Minibinder design against a bacterial SUF system NifU family Fe-S cluster assembly protein

The starting design is a 94-residue helical minibinder that lies across helices and nearby loops of this NifU family protein. Every structure and outcome here is computed, so statements about binding are predictions rather than measurements.

Target sequence: MSNLEHLYQEMILEHNKNPRHFQEVNPHTHYSHGHNPLCGDDYVVTLRVSSNHVIEEIGFKGDGCAISKASGSLMTQKLKGLTVEEALELKDNFISLITTDEEDVDVGKLIVLKGVKKFPVRVKCALLVWRALEDALTETSDSHEITTE

Starting design: MTYEEIVEELKNAKNVDDFVRLADKVDYQTERGNLSEEEKEELIERTKKRILELKDEGADRRELAKAAFIMYLAVTDDPDSEEFQELIDKLLNN

Here is the predicted structure of the unmutated complex.
Amino acid sequence: MSNLEHLYQEMILEHNKNPRHFQEVNPHTHYSHGHNPLCGDDYVVTLRVSSNHVIEEIGFKGDGCAISKASGSLMTQKLKGLTVEEALELKDNFISLITTDEEDVDVGKLIVLKGVKKFPVRVKCALLVWRALEDALTETSDSHEITTE
Amino acid sequence: MTYEEIVEELKNAKNVDDFVRLADKVDYQTERGNLSEEEKEELIERTKKRILELKDEGADRRELAKAAFIMYLAVTDDPDSEEFQELIDKLLNN
Repeated sequence: MSNLEHLYQEMILEHNKNPRHFQEVNPHTHYSHGHNPLCGDDYVVTLRVSSNHVIEEIGFKGDGCAISKASGSLMTQKLKGLTVEEALELKDNFISLITTDEEDVDVGKLIVLKGVKKFPVRVKCALLVWRALEDALTETSDSHEITTE
Repeated sequence: MTYEEIVEELKNAKNVDDFVRLADKVDYQTERGNLSEEEKEELIERTKKRILELKDEGADRRELAKAAFIMYLAVTDDPDSEEFQELIDKLLNN
């Protein structure tokens, strides 16, 4: 494992130990519940989106493996303050990073999750909160549940 | 938080937890566009300086590499820069 790959792993562990925005947003305008039946990861993603389509607050809360928790922590850090359009674009870029051979994808520090692409089960763990995000942003009702089967 | 407050916290950072807390504050400022390119460059140089001071004081090199990485990501959002890799080599290979 290269020094850089080792540091990527250390960042994942740090975000698992001290997840950022690890709370439900109250009041929220958008909500989704994600569940991965293969590993039991279970998270709610809540957001408050302004009338100008800016994500003013975002959080996630729940339980899961180190990869899913780190993914939620990093996602919420990157997305706070973005527009919905920017957030969905970043989601698409992140999915491309970990599911394809595309190398020219700007995801910033989310690059630390790049190594999950070698492990299909870990890809599902990394994507769970992002799929919940997409569901929350594309639906207007409060109670959605998605799975990563 | 002002740039001067960030610089003062950086000068007083002593361990990884200090760098993690500072990096979260810096990351917020970077994402908002509140730091000029000159301020970003200065923060990188000050981070290198502080990390090397702590190395000379006997701090654990692996912990310093982690602290450096966390700060570098907060400032640049680019973990693959040649400049960062030179610092990591200096910490871990010397």

Binder helices 4 and 5 rest on the target's N-terminal helix and its surroundings. The binder's Phe69, Leu73 and Ile88 cover a largely nonpolar patch that includes target Leu7, Tyr8 and Met11. Binder helix 2 faces a basic region, where Asp24, Asp27 and Glu31 form salt bridges with target Arg20, Lys109 and Lys78, respectively. All swaps are in the binder, and each trial is built on and compared with the incumbent, the best design so far.

Trial 1. When E31N/K66I is introduced into the starting design, predicted binding improves. On helix 2, Asn31 keeps a hydrogen bond to target Lys78 in place of the salt bridge. On helix 4, Ile66 still lies against target Glu10 but cannot pair with its charge as lysine did. Exposed salt bridges often contribute little, which may make these expendable, though the contacts do not explain the gain. Both swaps carry forward.

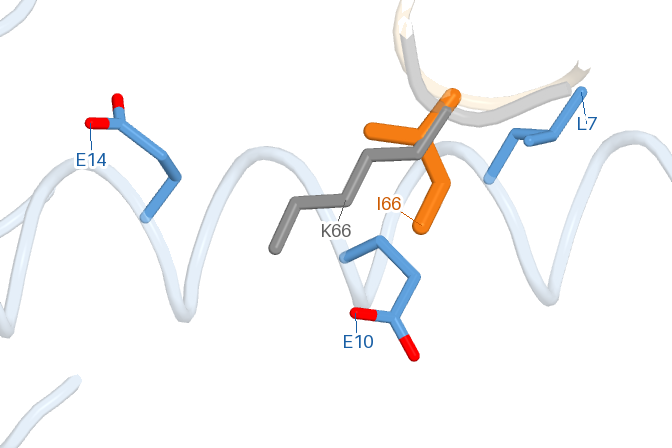
K66I beside target Leu7, Glu10 and Glu14, with the old side chain gray, the new one orange and target residues blue. Throughout, dashed lines are the polar contacts of just the one model drawn; some don't hold up in repeat predictions, and the text doesn't count them.

Trial 2. The predicted effect of V20L/F69M on binding is strongly detrimental. Leu20 on helix 2 touches target Glu14 much as valine did. Met69 on helix 4 keeps target Leu7 and Tyr8 but trades Val112 for Met11. The binder's Asp27 also loses its salt bridge to target Lys109, so the new shapes may unsettle the wider interface. The incumbent stays.

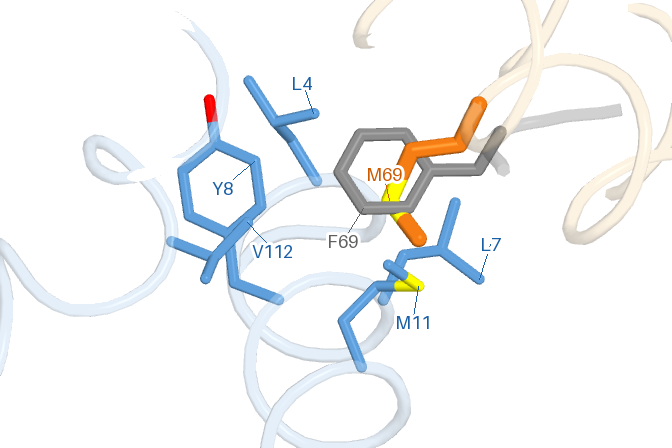
F69M with target Leu7, Tyr8, Met11 and Val112.

Trial 3. The N31K/I88M variant is predicted to bind far less tightly than the incumbent and is dropped. It has no reliable placement on the target, so its contacts cannot be read. Asn31 had hydrogen-bonded to target Lys78, and a lysine there plausibly meets repulsion. Flexible methionine may also fit target Asn3 and Leu7 less well than Ile88 on helix 5 did.

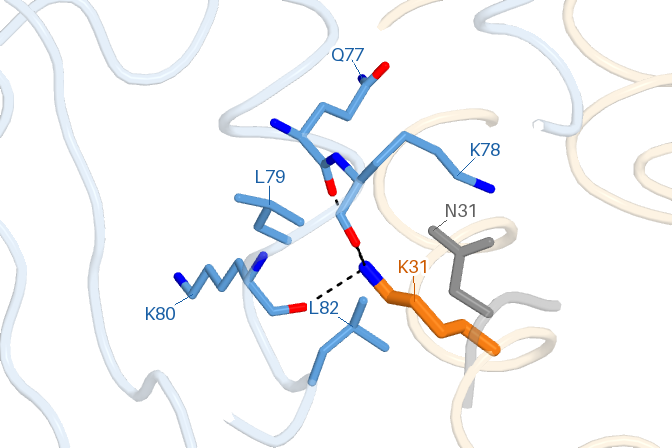
N31K near target Gln77, Lys78 and Lys80.

Trial 4. With D24E/F69V, the binder is expected to bind much less strongly. Glu24 on helix 2 preserves the aspartate's bonds to target Arg20 and Gln77. Val69 reaches only target Met11, leaving Leu7, Tyr8 and Val112, while the binder's Val20 and Ile66 lose their packing. The longer acid or the branched valine could be shifting the helices, and neither is kept.

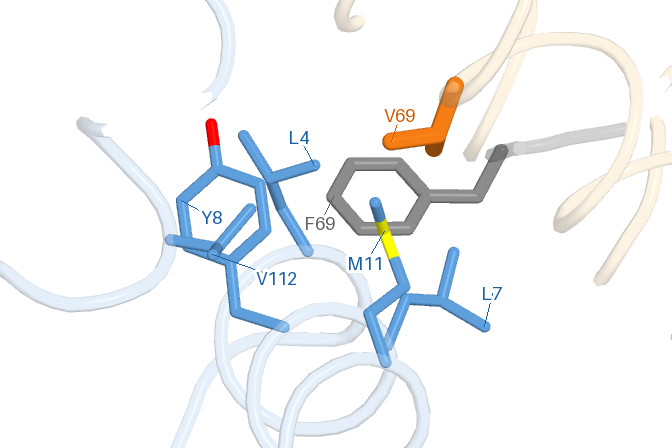
F69V with target Leu7, Tyr8, Met11 and Val112.

Trial 5. When D77G/N93Y is introduced, predicted binding is essentially unchanged. Both positions lie in loops. Gly77 only grazes target Gly108, which the aspartate rested against, while Tyr93 makes a hydrogen bond to target Asn3 where asparagine had no lasting contact. Small gains and losses may cancel, and the incumbent remains.

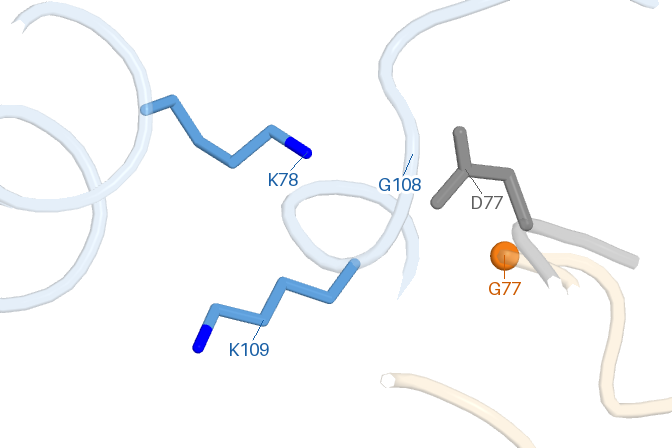
D77G near target Lys78, Gly108 and Lys109.

Trial 6. The computed effect of D27E/F69G is favorable. On helix 2, Asp27 paired with target Lys109 alone; the longer Glu27 pairs with Lys78 too and lies against Gln77. Gly69 gives up the ring's packing and merely brushes target Leu7 and Met11, so this variant does without a large side chain there. The acid's extra reach is a plausible source of the gain, although glycine may also let the helices settle differently. Both swaps join the incumbent.

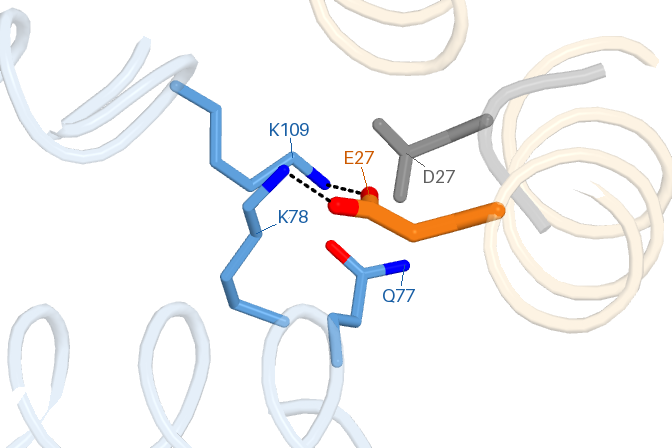
D27E with target Gln77, Lys78 and Lys109.

Trial 7. The N31V/R62W variant is predicted to bind far more weakly and is set aside. No dependable binding arrangement emerges. In the incumbent, Asn31 hydrogen-bonds to the backbone of target Lys78 and Lys80, which a valine side chain cannot do. Arg62 on helix 4 pairs with target Glu10, whereas tryptophan brings bulk without charge. Either change could be responsible.

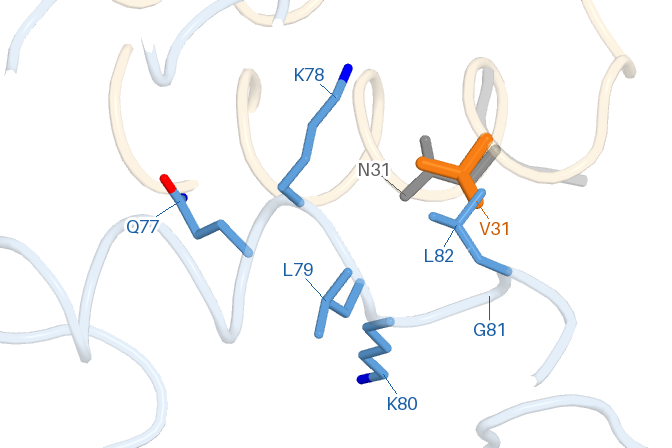
N31V, with the variant laid onto the earlier design's pose, near target Lys78, Lys80, Gly81 and Leu82.

Trial 8. If the binder is edited by I66S/D89Q, it is expected to bind much less strongly. Ile66 lay against target Glu10 and Glu14, but the small, polar serine holds no steady contact. On helix 5, Gln89 loses the aspartate's hydrogen bond to target Asn3. Position 66 probably needs enough hydrocarbon to reach the stems of those glutamates, though its share of the loss is unknown. Neither swap is kept.

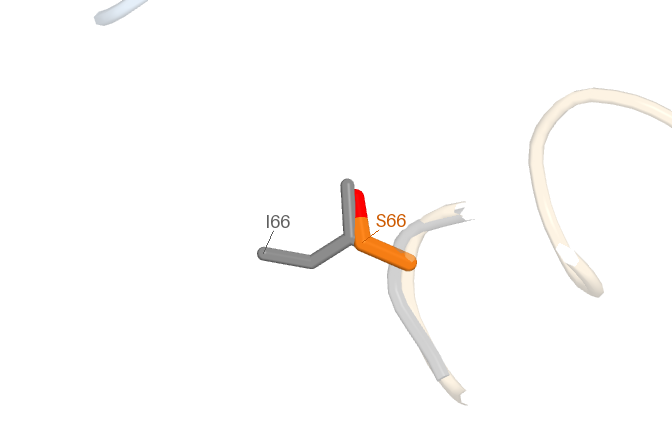
I66S, with the old binder laid onto the new pose and no target residue close enough to draw.

Trial 9. When E27K/R32D is introduced, modeled binding is greatly weakened. Both helix 2 charges are reversed. Glu27 had paired with target Lys78 and Lys109, and Arg32 had touched target Val54 and hydrogen-bonded to the Gly81 backbone. The binder now sits differently, with neither new residue engaged. Repulsion between Lys27 and the target lysines is a likely contributor. The incumbent stands.

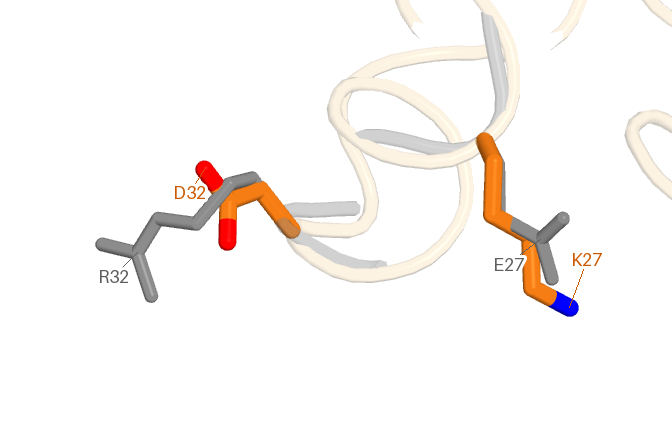
E27K/R32D, with the old binder laid onto the new pose and no target residue near enough to show.

Trial 10. The predicted effect of E27G/F84I is severely detrimental, and the pair is discarded. Gly27 has no side chain to offer target Gln77, Lys78 or Lys109. On helix 5, Ile84 fails to keep the phenylalanine's contact with target Leu4 and Leu7. Losing a charged anchor and a nonpolar one together probably explains the size of the drop.

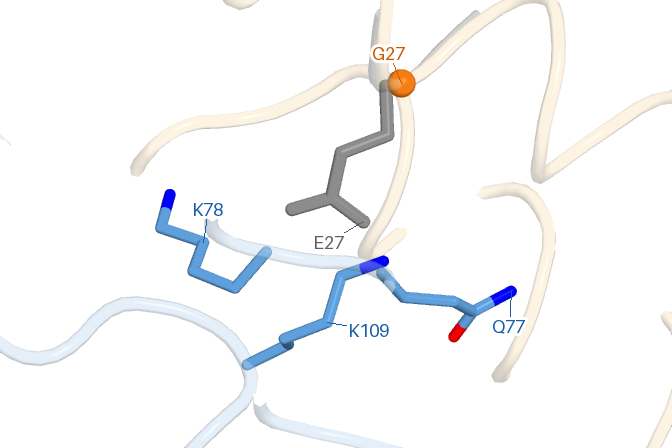
E27G with target Gln77, Lys78 and Lys109.

Trial 11. The Y28H/R32L variant is predicted to bind less tightly than the incumbent. On helix 2, the smaller His28 keeps target Lys80 but loses Gly81. Leu32 cannot supply arginine's hydrogen bond to the backbone of target Gly81, and it also leaves Val54. The longer original side chains seem better able to reach this edge of the site, and they stay.

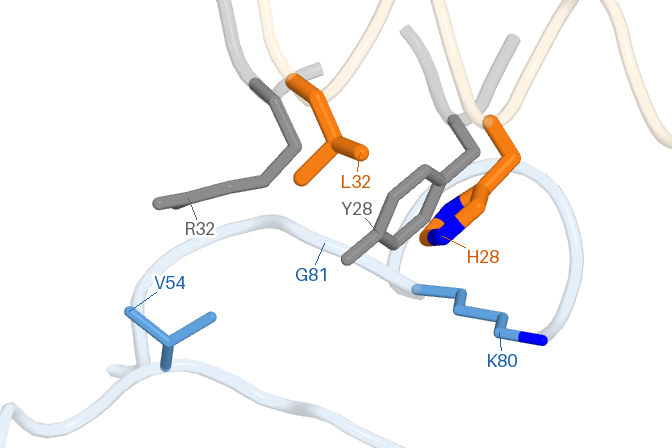
Y28H/R32L with target Val54, Lys80 and Gly81.

Trial 12. With L73Y/P79D, the binder is expected to bind less strongly. Tyr73 on helix 4 keeps the leucine's contacts with target Met11 and Lys109 and adds Gly108. Asp79 in the loop retains target Ile111 and gains a hydrogen bond to Tyr8. These additions do not explain the decline; a charge beside nonpolar surface or the loss of proline's rigidity may be costly. The incumbent is unchanged.

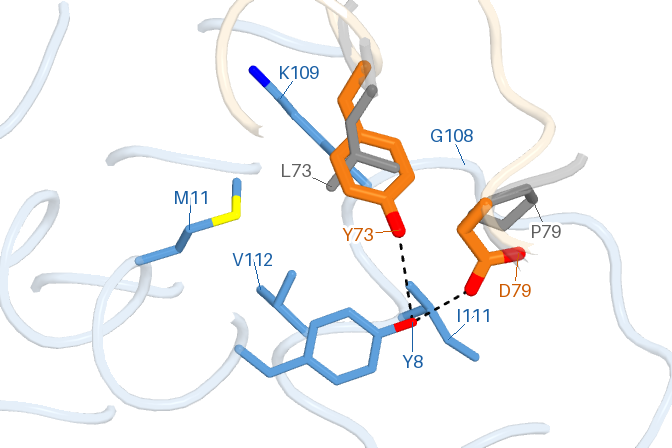
L73Y/P79D with target Tyr8, Met11, Gly108, Lys109 and Ile111.

Trial 13. When D17R/I70F is introduced, predicted binding improves. On helix 2, Asp17 scarcely reached target Asn18, whereas Arg17 forms a salt bridge with Glu14. On helix 4, Ile70 only skimmed the target, but Phe70 settles against its Met11, Glu14 and His15. A complementary charge and a space-filling ring could both help, even though binder Glu27 loses its bridge to target Lys78. Both swaps carry forward.

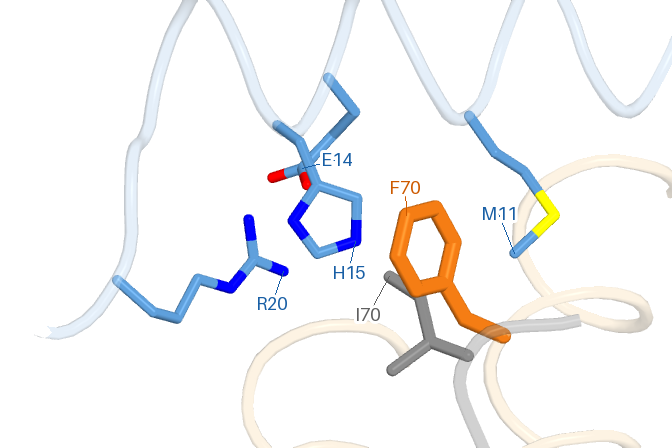
I70F with target Met11, Glu14, His15 and Arg20.

Trial 14. The computed effect of R62V/D77Q is detrimental. Arg62 by now only brushes target His6, and valine makes no lasting contact. The binder's new Gln77 keeps the loop against target Gly108 and the Lys109 backbone, but the salt bridge to Lys78 becomes a hydrogen bond. The lost charge may matter here, although glycine was tolerated in trial 5 with a different partner swap. Neither change is kept.

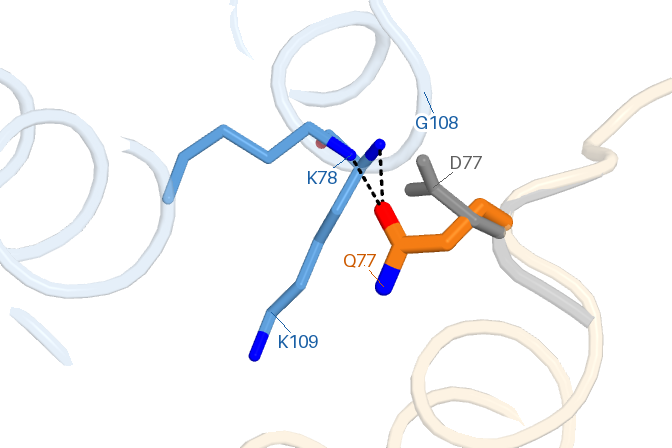
D77Q with target Lys78, Gly108 and Lys109.

Trial 15. The F70W/F84N variant is predicted to bind far less tightly and is dropped. Trp70 keeps target Met11 and Glu14 but loses His15, while polar Asn84 lets go of Leu4 and Leu7. The binder's Asp77 also loses its contacts. As in trial 10, replacing Phe84 accompanies a large loss, which suggests that the leucines suit its ring, though the bulkier tryptophan may contribute.

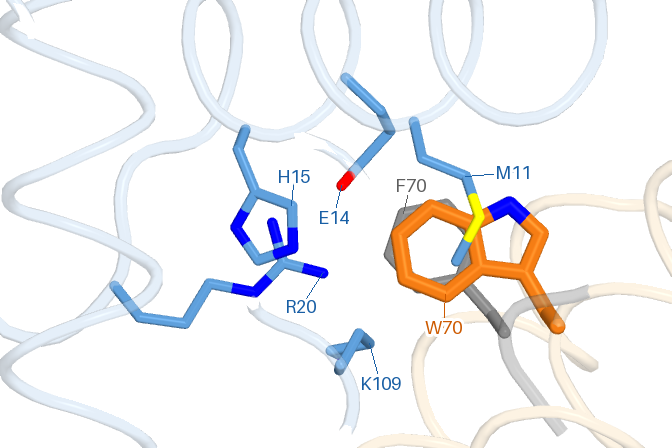
F70W with target Met11, Glu14, His15 and Arg20.

Trial 16. If the binder is edited by V20I/D24L, it is expected to bind much less strongly. Ile20 sits more loosely against target Glu14 than valine did. Leu24 hardly reaches target Arg20 and can make neither the aspartate's salt bridge to it nor the hydrogen bond to Gln77. A nonpolar side chain probably suits this polar spot poorly. The incumbent holds.

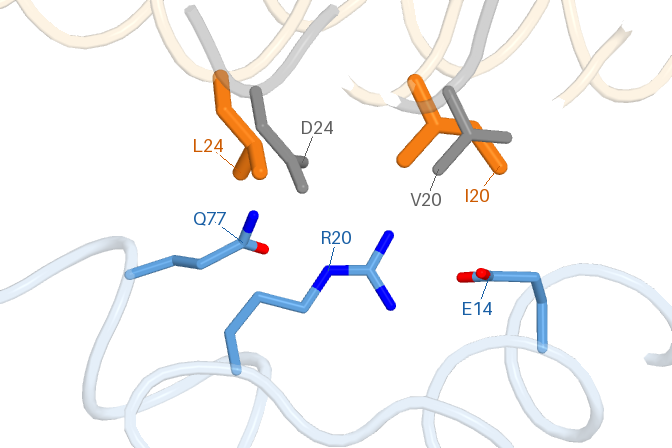
V20I/D24L with target Glu14, Arg20 and Gln77.

The best design overall comes from trial 13 and carries D17R/D27E/E31N/K66I/F69G/I70F. It is predicted to bind far better than the start, with a confidently modeled interface.

Final design: MTYEEIVEELKNAKNVRDFVRLADKVEYQTNRGNLSEEEKEELIERTKKRILELKDEGADRRELAIAAGFMYLAVTDDPDSEEFQELIDKLLNN

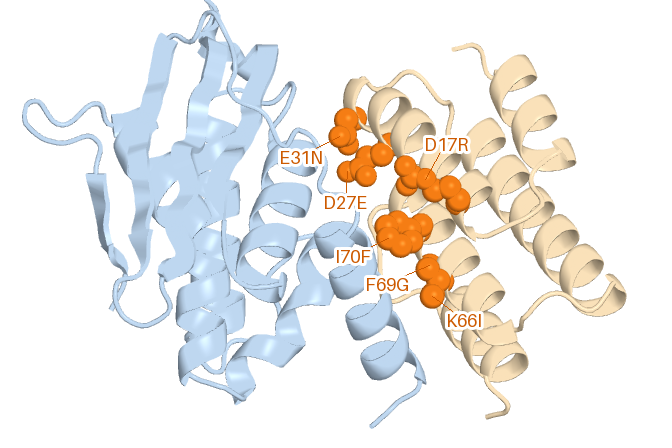
The whole final complex, with the target pale blue, the binder pale orange and side chains that differ from the start as orange spheres.

The predictions favor a binder that meets this target with two kinds of surface, although paired swaps leave each residue's share uncertain. Binder helix 2 supplies matching charges: Arg17 for target Glu14, Asp24 for target Arg20 and Gln77, and Glu27 for target Lys109. The binder's loop residue Asp77 pairs with target Lys78. Helices 4 and 5 supply nonpolar cover, with Ile66 on target Glu10, Phe70 and Leu73 around target Met11, and Phe84 and Ile88 on target Leu7. Binder position 69 can be as small as glycine, and position 31 does best with a neutral, polar asparagine.

The predictions argue against lysine at binder positions 27 and 31, near the target's own lysines, and against removing the acids at 24 and 27. They also disfavor small polar residues at 66 and 84 and the replacements tried for Arg32. More bulk offers no assured benefit, since variants that enlarge Val20, Asp24, Phe70 or Leu73 all fare worse in the models.